Design review of a minibinder against a MIS12 homolog

The starting design is a helical minibinder of 71 residues with no reliably predicted position on its target, the protein MIS12 homolog from Henosepilachna vigintioctopunctata. All structures and binding effects here are computed, and experiments could show something different.

Target sequence: MAELNHNRFDQDEHEKYYFGCSSTEVYDSFKYSIIKCITSFMDECRKTLLEENRHVDKELIGSEIEALKEVYLKACFEELEKFKGVLQDIFSIPPNVDSLRKEVEELEKEFLREKMFLEILKQEKEIIVKLQPILLDTKMALSNLKNEEGIEKKEKLQKLLKRHDTFLKNLVCNTKIFNI

Starting design: MPDFKAQRNFVRFLAELVNTDTPEEFREIPRRFAKIMLDPLERLIEFAEKNIGVDTSDLEELAEELREVAS

This is the structural model for those sequences.
Amino acid sequence: MAELNHNRFDQDEHEKYYFGCSSTEVYDSFKYSIIKCITSFMDECRKTLLEENRHVDKELIGSEIEALKEVYLKACFEELEKFKGVLQDIFSIPPNVDSLRKEVEELEKEFLREKMFLEILKQEKEIIVKLQPILLDTKMALSNLKNEEGIEKKEKLQKLLKRHDTFLKNLVCNTKIFNI
Amino acid sequence: MPDFKAQRNFVRFLAELVNTDTPEEFREIPRRFAKIMLDPLERLIEFAEKNIGVDTSDLEELAEELREVAS
Repeated sequence: MAELNHNRFDQDEHEKYYFGCSSTEVYDSFKYSIIKCITSFMDECRKTLLEENRHVDKELIGSEIEALKEVYLKACFEELEKFKGVLQDIFSIPPNVDSLRKEVEELEKEFLREKMFLEILKQEKEIIVKLQPILLDTKMALSNLKNEEGIEKKEKLQKLLKRHDTFLKNLVCNTKIFNI
Repeated sequence: MPDFKAQRNFVRFLAELVNTDTPEEFREIPRRFAKIMLDPLERLIEFAEKNIGVDTSDLEELAEELREVAS
């Protein structure tokens, strides 16, 4: 029986902080899945036996299925309570909490560094994908201008290329994150 | 006779949990639930044979799969 208890609620919040989920959440999910599977199994057995055996006493089949279902659910609830205790023991905070907390904090810092590095790599990939066709178009425009009369157009395109180069440097080096 | 496909899939899920490379206390959990499923199933097989007289081979196959998981 789940009773509202300040200690249990506080323990669940501590477990969520240290482990990412609480033992109560794991227990409730597993309990739901197990009971649903067992209940559907007994219901399918009852339906199948009734459908294939029309001249058998339907009350007898129904009575036996309900008796077995009750025994089954009782055994499952008893084992689920043992499982809940095992989960709570596994999720218990060791007496050396400060040491484990520091280890978790270092792992979290490492995870955040790797996640940030991945985001930087994604941004660099997006910049490269966007800039490659622009650079190709600019090279083609310069090539065409070289074949055409138009010093003024060449100067405008060279200014545009310089702005692109400055923009690339600013995107790569504009933040302190990119320089580190 | 129905093949109890959904129930066989669940038993195979329990078997996968038993065979996963995890600590033994976690692998023992699906074994215990397989034993729990087995007891009523065996009683159901006996009931169906004695009181209905039907072919229980599909149920007996499911029971054998559960015994294997529970071992």

Each candidate is made from the parent, the best design so far. Replacements are always in the binder, and target residues are identified as such.

The first candidate carries I29E in helix 2, where the isoleucine has no established contacts. It is predicted to underperform the parent in binding the target. Neither design docks convincingly, so contacts cannot explain the difference.

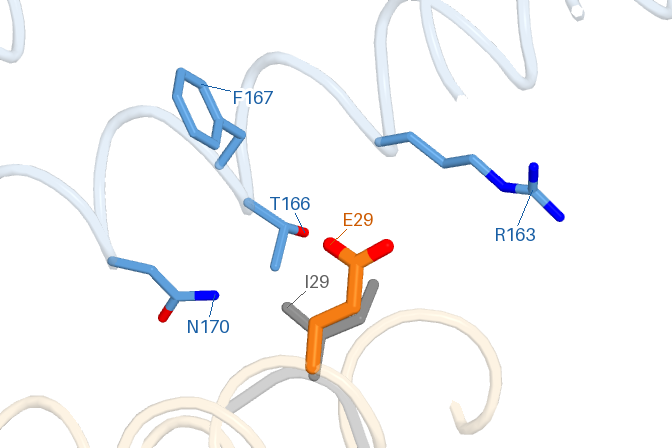
I29E is shown with the old side chain gray, the new one orange, and target R163, T166, F167 and N170 blue. In every panel, a dashed line is a polar contact in that particular model; the text follows the consensus of the predictions, so the two can differ.

F33L+N51K changes two helix 2 residues, also without known partners. Modelled binding drops, and the binder's placement stays uncertain.

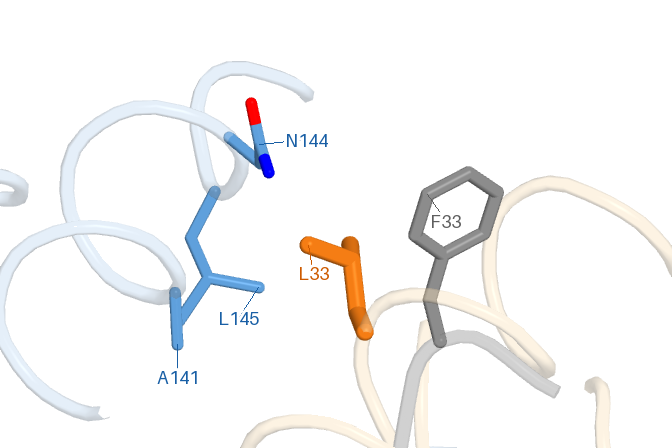
F33L is shown with target A141, N144 and L145.

P2D+I36Y replaces a proline in the N-terminal loop and an isoleucine in helix 2, neither with assignable contacts. The pair is predicted to be unfavorable for binding. No dependable interface emerges to suggest why.

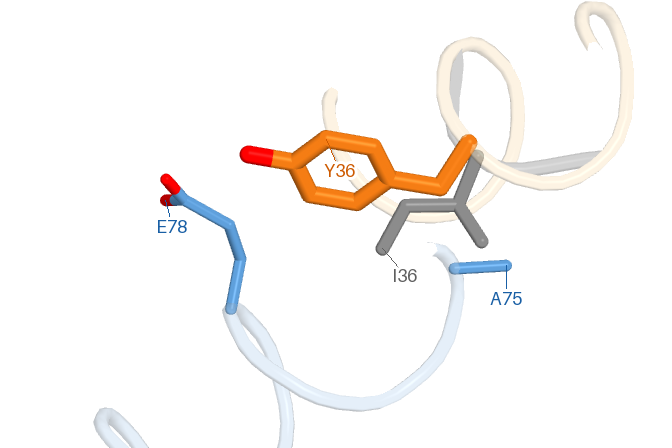
I36Y is shown with target A75 and E78.

P40W+L62V enlarges a side chain in helix 2 and shortens one in helix 3, again with no old contacts to go on. Relative to the parent, it is expected to bind worse. Its position on the target remains unresolved.

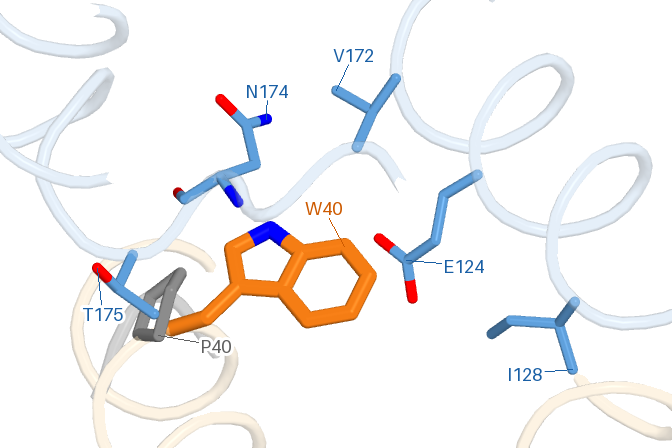
P40W is shown with target E124, I128, V172, N174 and T175.

L59V+L62I exchanges two helix 3 leucines, whose partners are unknown, for beta-branched residues. This candidate underperforms the parent in predicted binding. It finds no clear site either, and the weaker helix preference of valine and isoleucine may contribute.

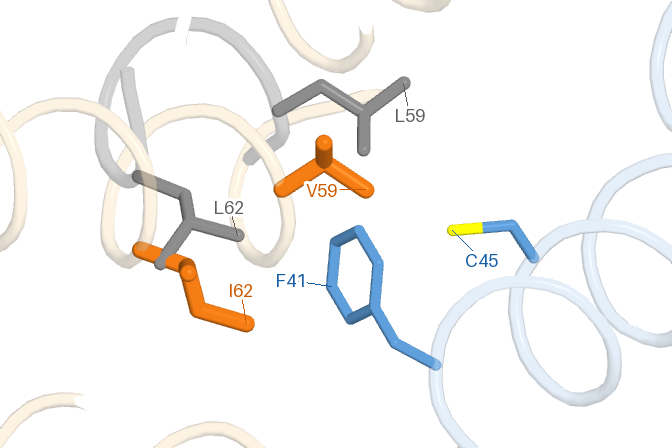
L59V+L62I is shown with target F41 and C45.

P2F puts an aromatic ring in place of the loop proline, which has no defined partner. Predicted binding rises sharply, and this candidate becomes the parent. The binder now has a credible pose, with F2 lying against target C45, T48 and L49. The ring plausibly anchors the loop by covering this largely nonpolar patch of helix, which the aspartate tried earlier would suit poorly.

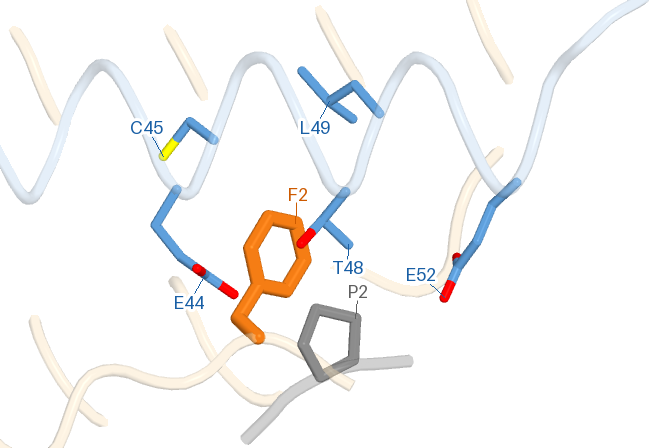
P2F is shown with target E44, C45, T48, L49 and E52.

Q7W+P40D alters two interface residues. In helix 1, Q7 touches target C37 and F41 and hydrogen-bonds to target S40, while P40 rests on target Y72. The pair is computed to be strongly unfavorable for binding. The pose becomes uncertain. Tryptophan may crowd the glutamine's site and forfeit its hydrogen bond, or aspartate may bury a charge; the effects cannot be separated.

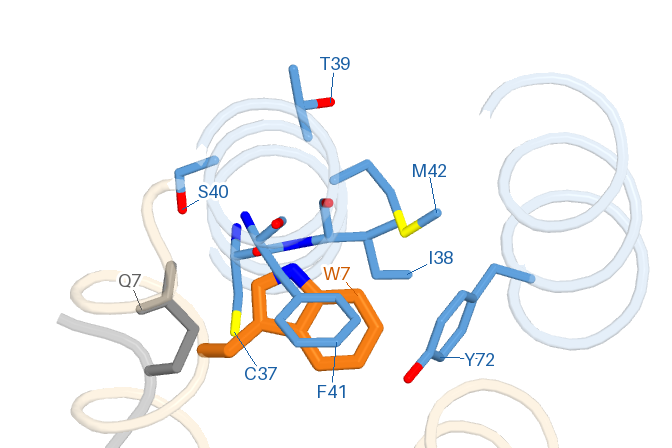
Q7W is shown with target C37, S40, F41 and Y72.

F2M+P40G replaces the ring lying on target C45, T48 and L49, along with the proline against target Y72. It is expected to bind far worse than the parent. The binder no longer settles on a site. Flexible methionine may be a poor substitute for the flat ring, and glycine may loosen helix 2, but neither is tested alone.

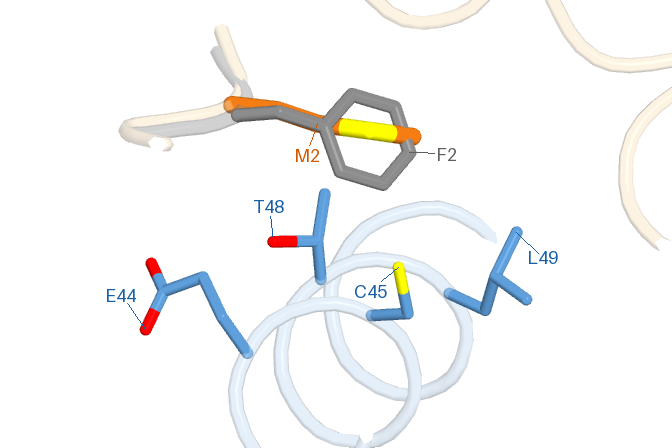
F2M is shown with target E44, C45, T48 and L49.

L44Y+F47E acts on helix 2, where L44 meets target F41, C45 and L68, and F47 meets target L60, I61 and E64. The candidate falls far short of the parent in predicted binding. Reliable docking disappears. Tyrosine could be too large for the leucine's space, and glutamate would bring charge to a hydrophobic patch beside acidic target E64.

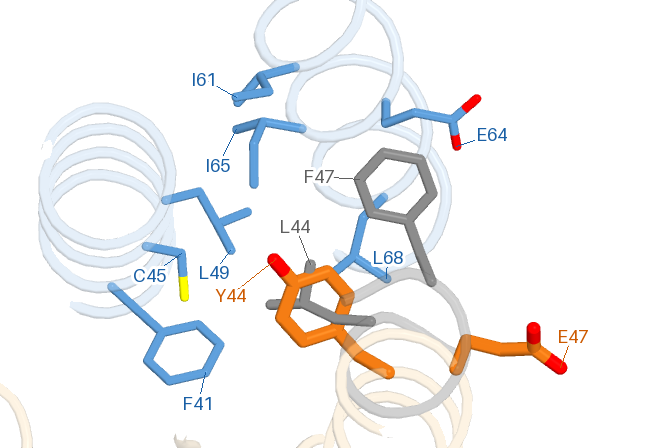
L44Y+F47E is shown with target F41, C45, I61, E64 and L68.

D3N+V54M changes two loop residues. The backbone of D3 hydrogen-bonds to target E44, and V54 only grazes target L49, E52 and N53. Modelled binding rises, and both replacements pass into the parent. N3 keeps the backbone bond, M54 takes over from binder I52 against target L49, and binder F10 gains contact with target F30. Removing a negative charge near target E44 may help, as may methionine's longer reach, but the credit cannot be divided.

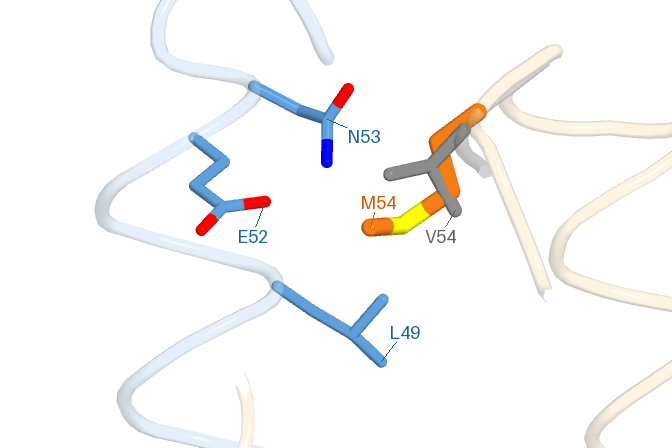
V54M is shown with target L49, E52 and N53.

F47A removes the ring that covers target L60, I61 and E64. It is predicted to be unfavorable for binding. Alanine makes no lasting contact, and binder I52 loses target V56 and I61. New contacts elsewhere, with target C76, L68 and E52, apparently do not compensate, suggesting that this end of helix 2 needs a large nonpolar side chain.

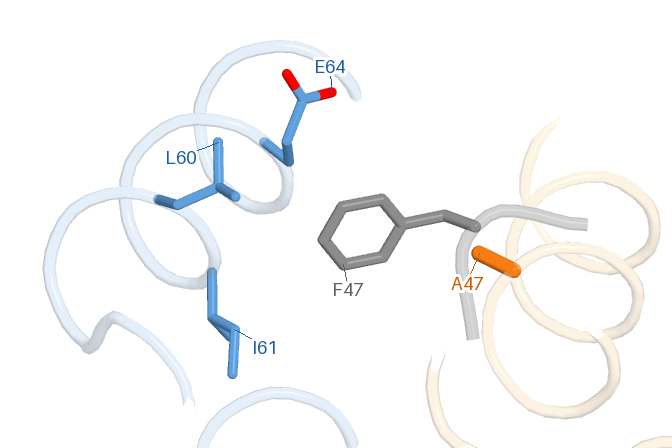
F47A is shown with target L60, I61 and E64.

F2Y+F4H makes two loop rings more polar. In the parent, F2 touches target C45 and T48, and F4 touches target F41, E44 and C45. The candidate is expected to bind far worse. Its placement becomes unreliable, perhaps because burying a hydroxyl or an imidazole here is costly. Either replacement could be responsible.

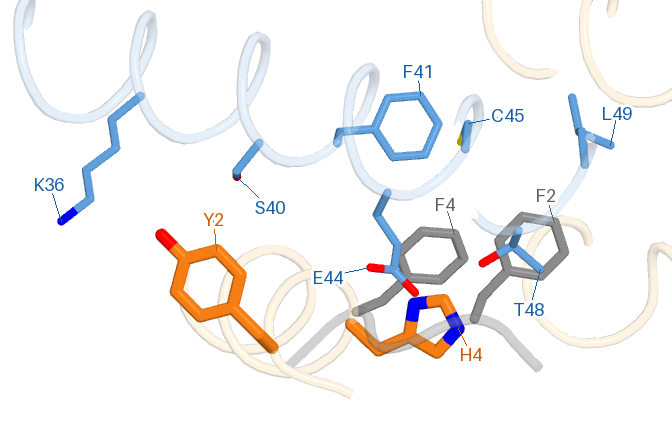
F2Y+F4H is shown with target F41, E44, C45 and T48.

A6G+I29E changes a helix 1 alanine with no persistent target contact and an isoleucine that now sits against target F83 and V86. The candidate is predicted to outperform the parent and replaces it. E29 retains target F83, which binder F26 and F33 now also reach. However, E29 lies near target E79, and binder E25 near target D89, both like-charge pairings. The extra aromatic packing may outweigh that repulsion. I29E alone lowered predicted binding in the undocked starting design, so the gain could reflect A6G or the changed background.

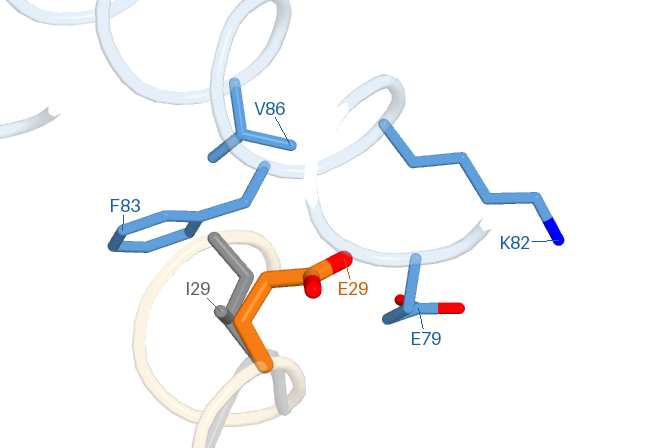
I29E is shown with target E79, K82, F83 and V86.

E25P replaces the helix 2 glutamate that touches target V86 and lies close to target D89. Computed binding drops steeply. P25 still touches target V86 and the like-charge pairing is gone, so the contacts do not explain the loss. Proline may disturb the local backbone.

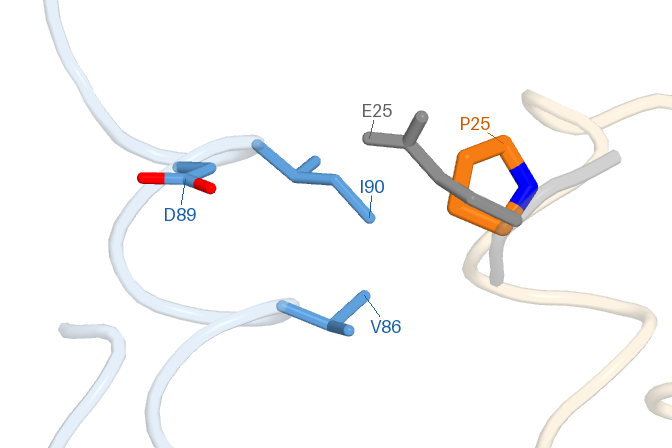
E25P is shown with target V86, D89 and I90.

F13I+E25P combines that proline with a replacement of the helix 1 ring resting on target F30. The pair is predicted to be strongly unfavorable, and the parent stands. I13 meets target Q123 instead, binder L14 loses target F30, binder F26 gains target L112, and P25 only brushes target V86. This suggests a shifted interface, although E25P alone already costs so much that the effect of F13I is unclear.

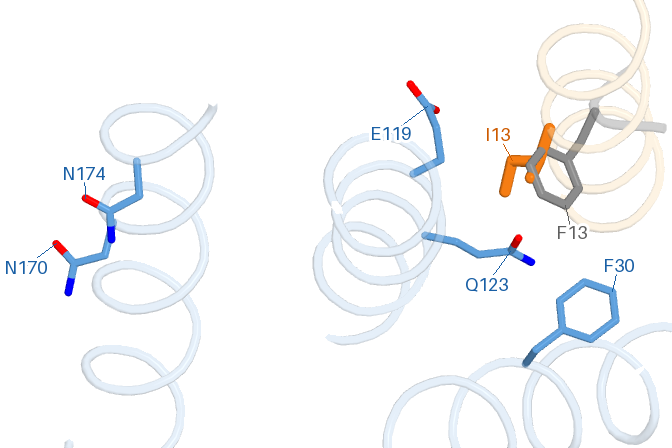
F13I is shown with target F30, E119, Q123, N170 and N174.

The best design overall carries P2F+D3N+A6G+I29E+V54M. It has a confidently modelled interface and is predicted to bind far better than the starting design.

Final design: MFNFKGQRNFVRFLAELVNTDTPEEFREEPRRFAKIMLDPLERLIEFAEKNIGMDTSDLEELAEELREVAS

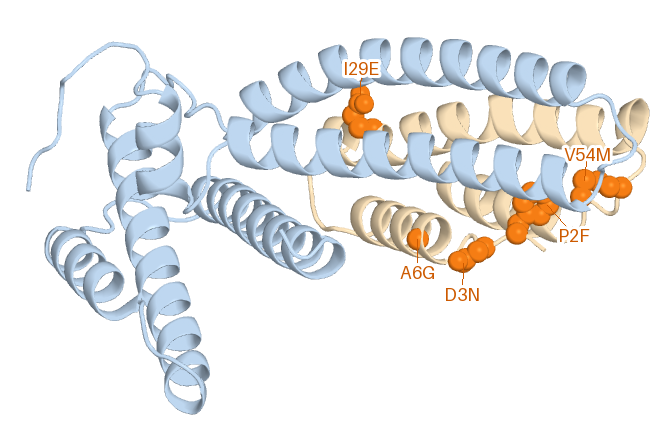
The final complex is shown with the target pale blue, the binder pale orange, and side chains that differ from the start as orange spheres.

The predictions favor a binder that covers this target's helices with aromatic and aliphatic side chains. The clearest evidence is for phenylalanine at binder position 2, against target C45 and T48, and at position 47, against target L60, I61 and E64. Binder F4, L41, L44 and L62 gather around target F41. Binder F10, F13, L14 and F33 cover target F30, while binder F26 and F33 meet target F83. Polar links run from binder Q7 to target S40, from binder R32 to target E79, and from the backbone of binder M1 and N3 to target E52 and E44, respectively. Most of these contacts are not tested individually.

The predictions also favor N3 with M54, and G6 with E29, though the evidence covers only the pairs. They argue against alanine at binder position 47 and proline at 25. Less certainly, because the replacements come in pairs, they favor keeping Q7 and P40, and avoiding more polar rings at positions 2 and 4, extra bulk at 44 and negative charge at 47.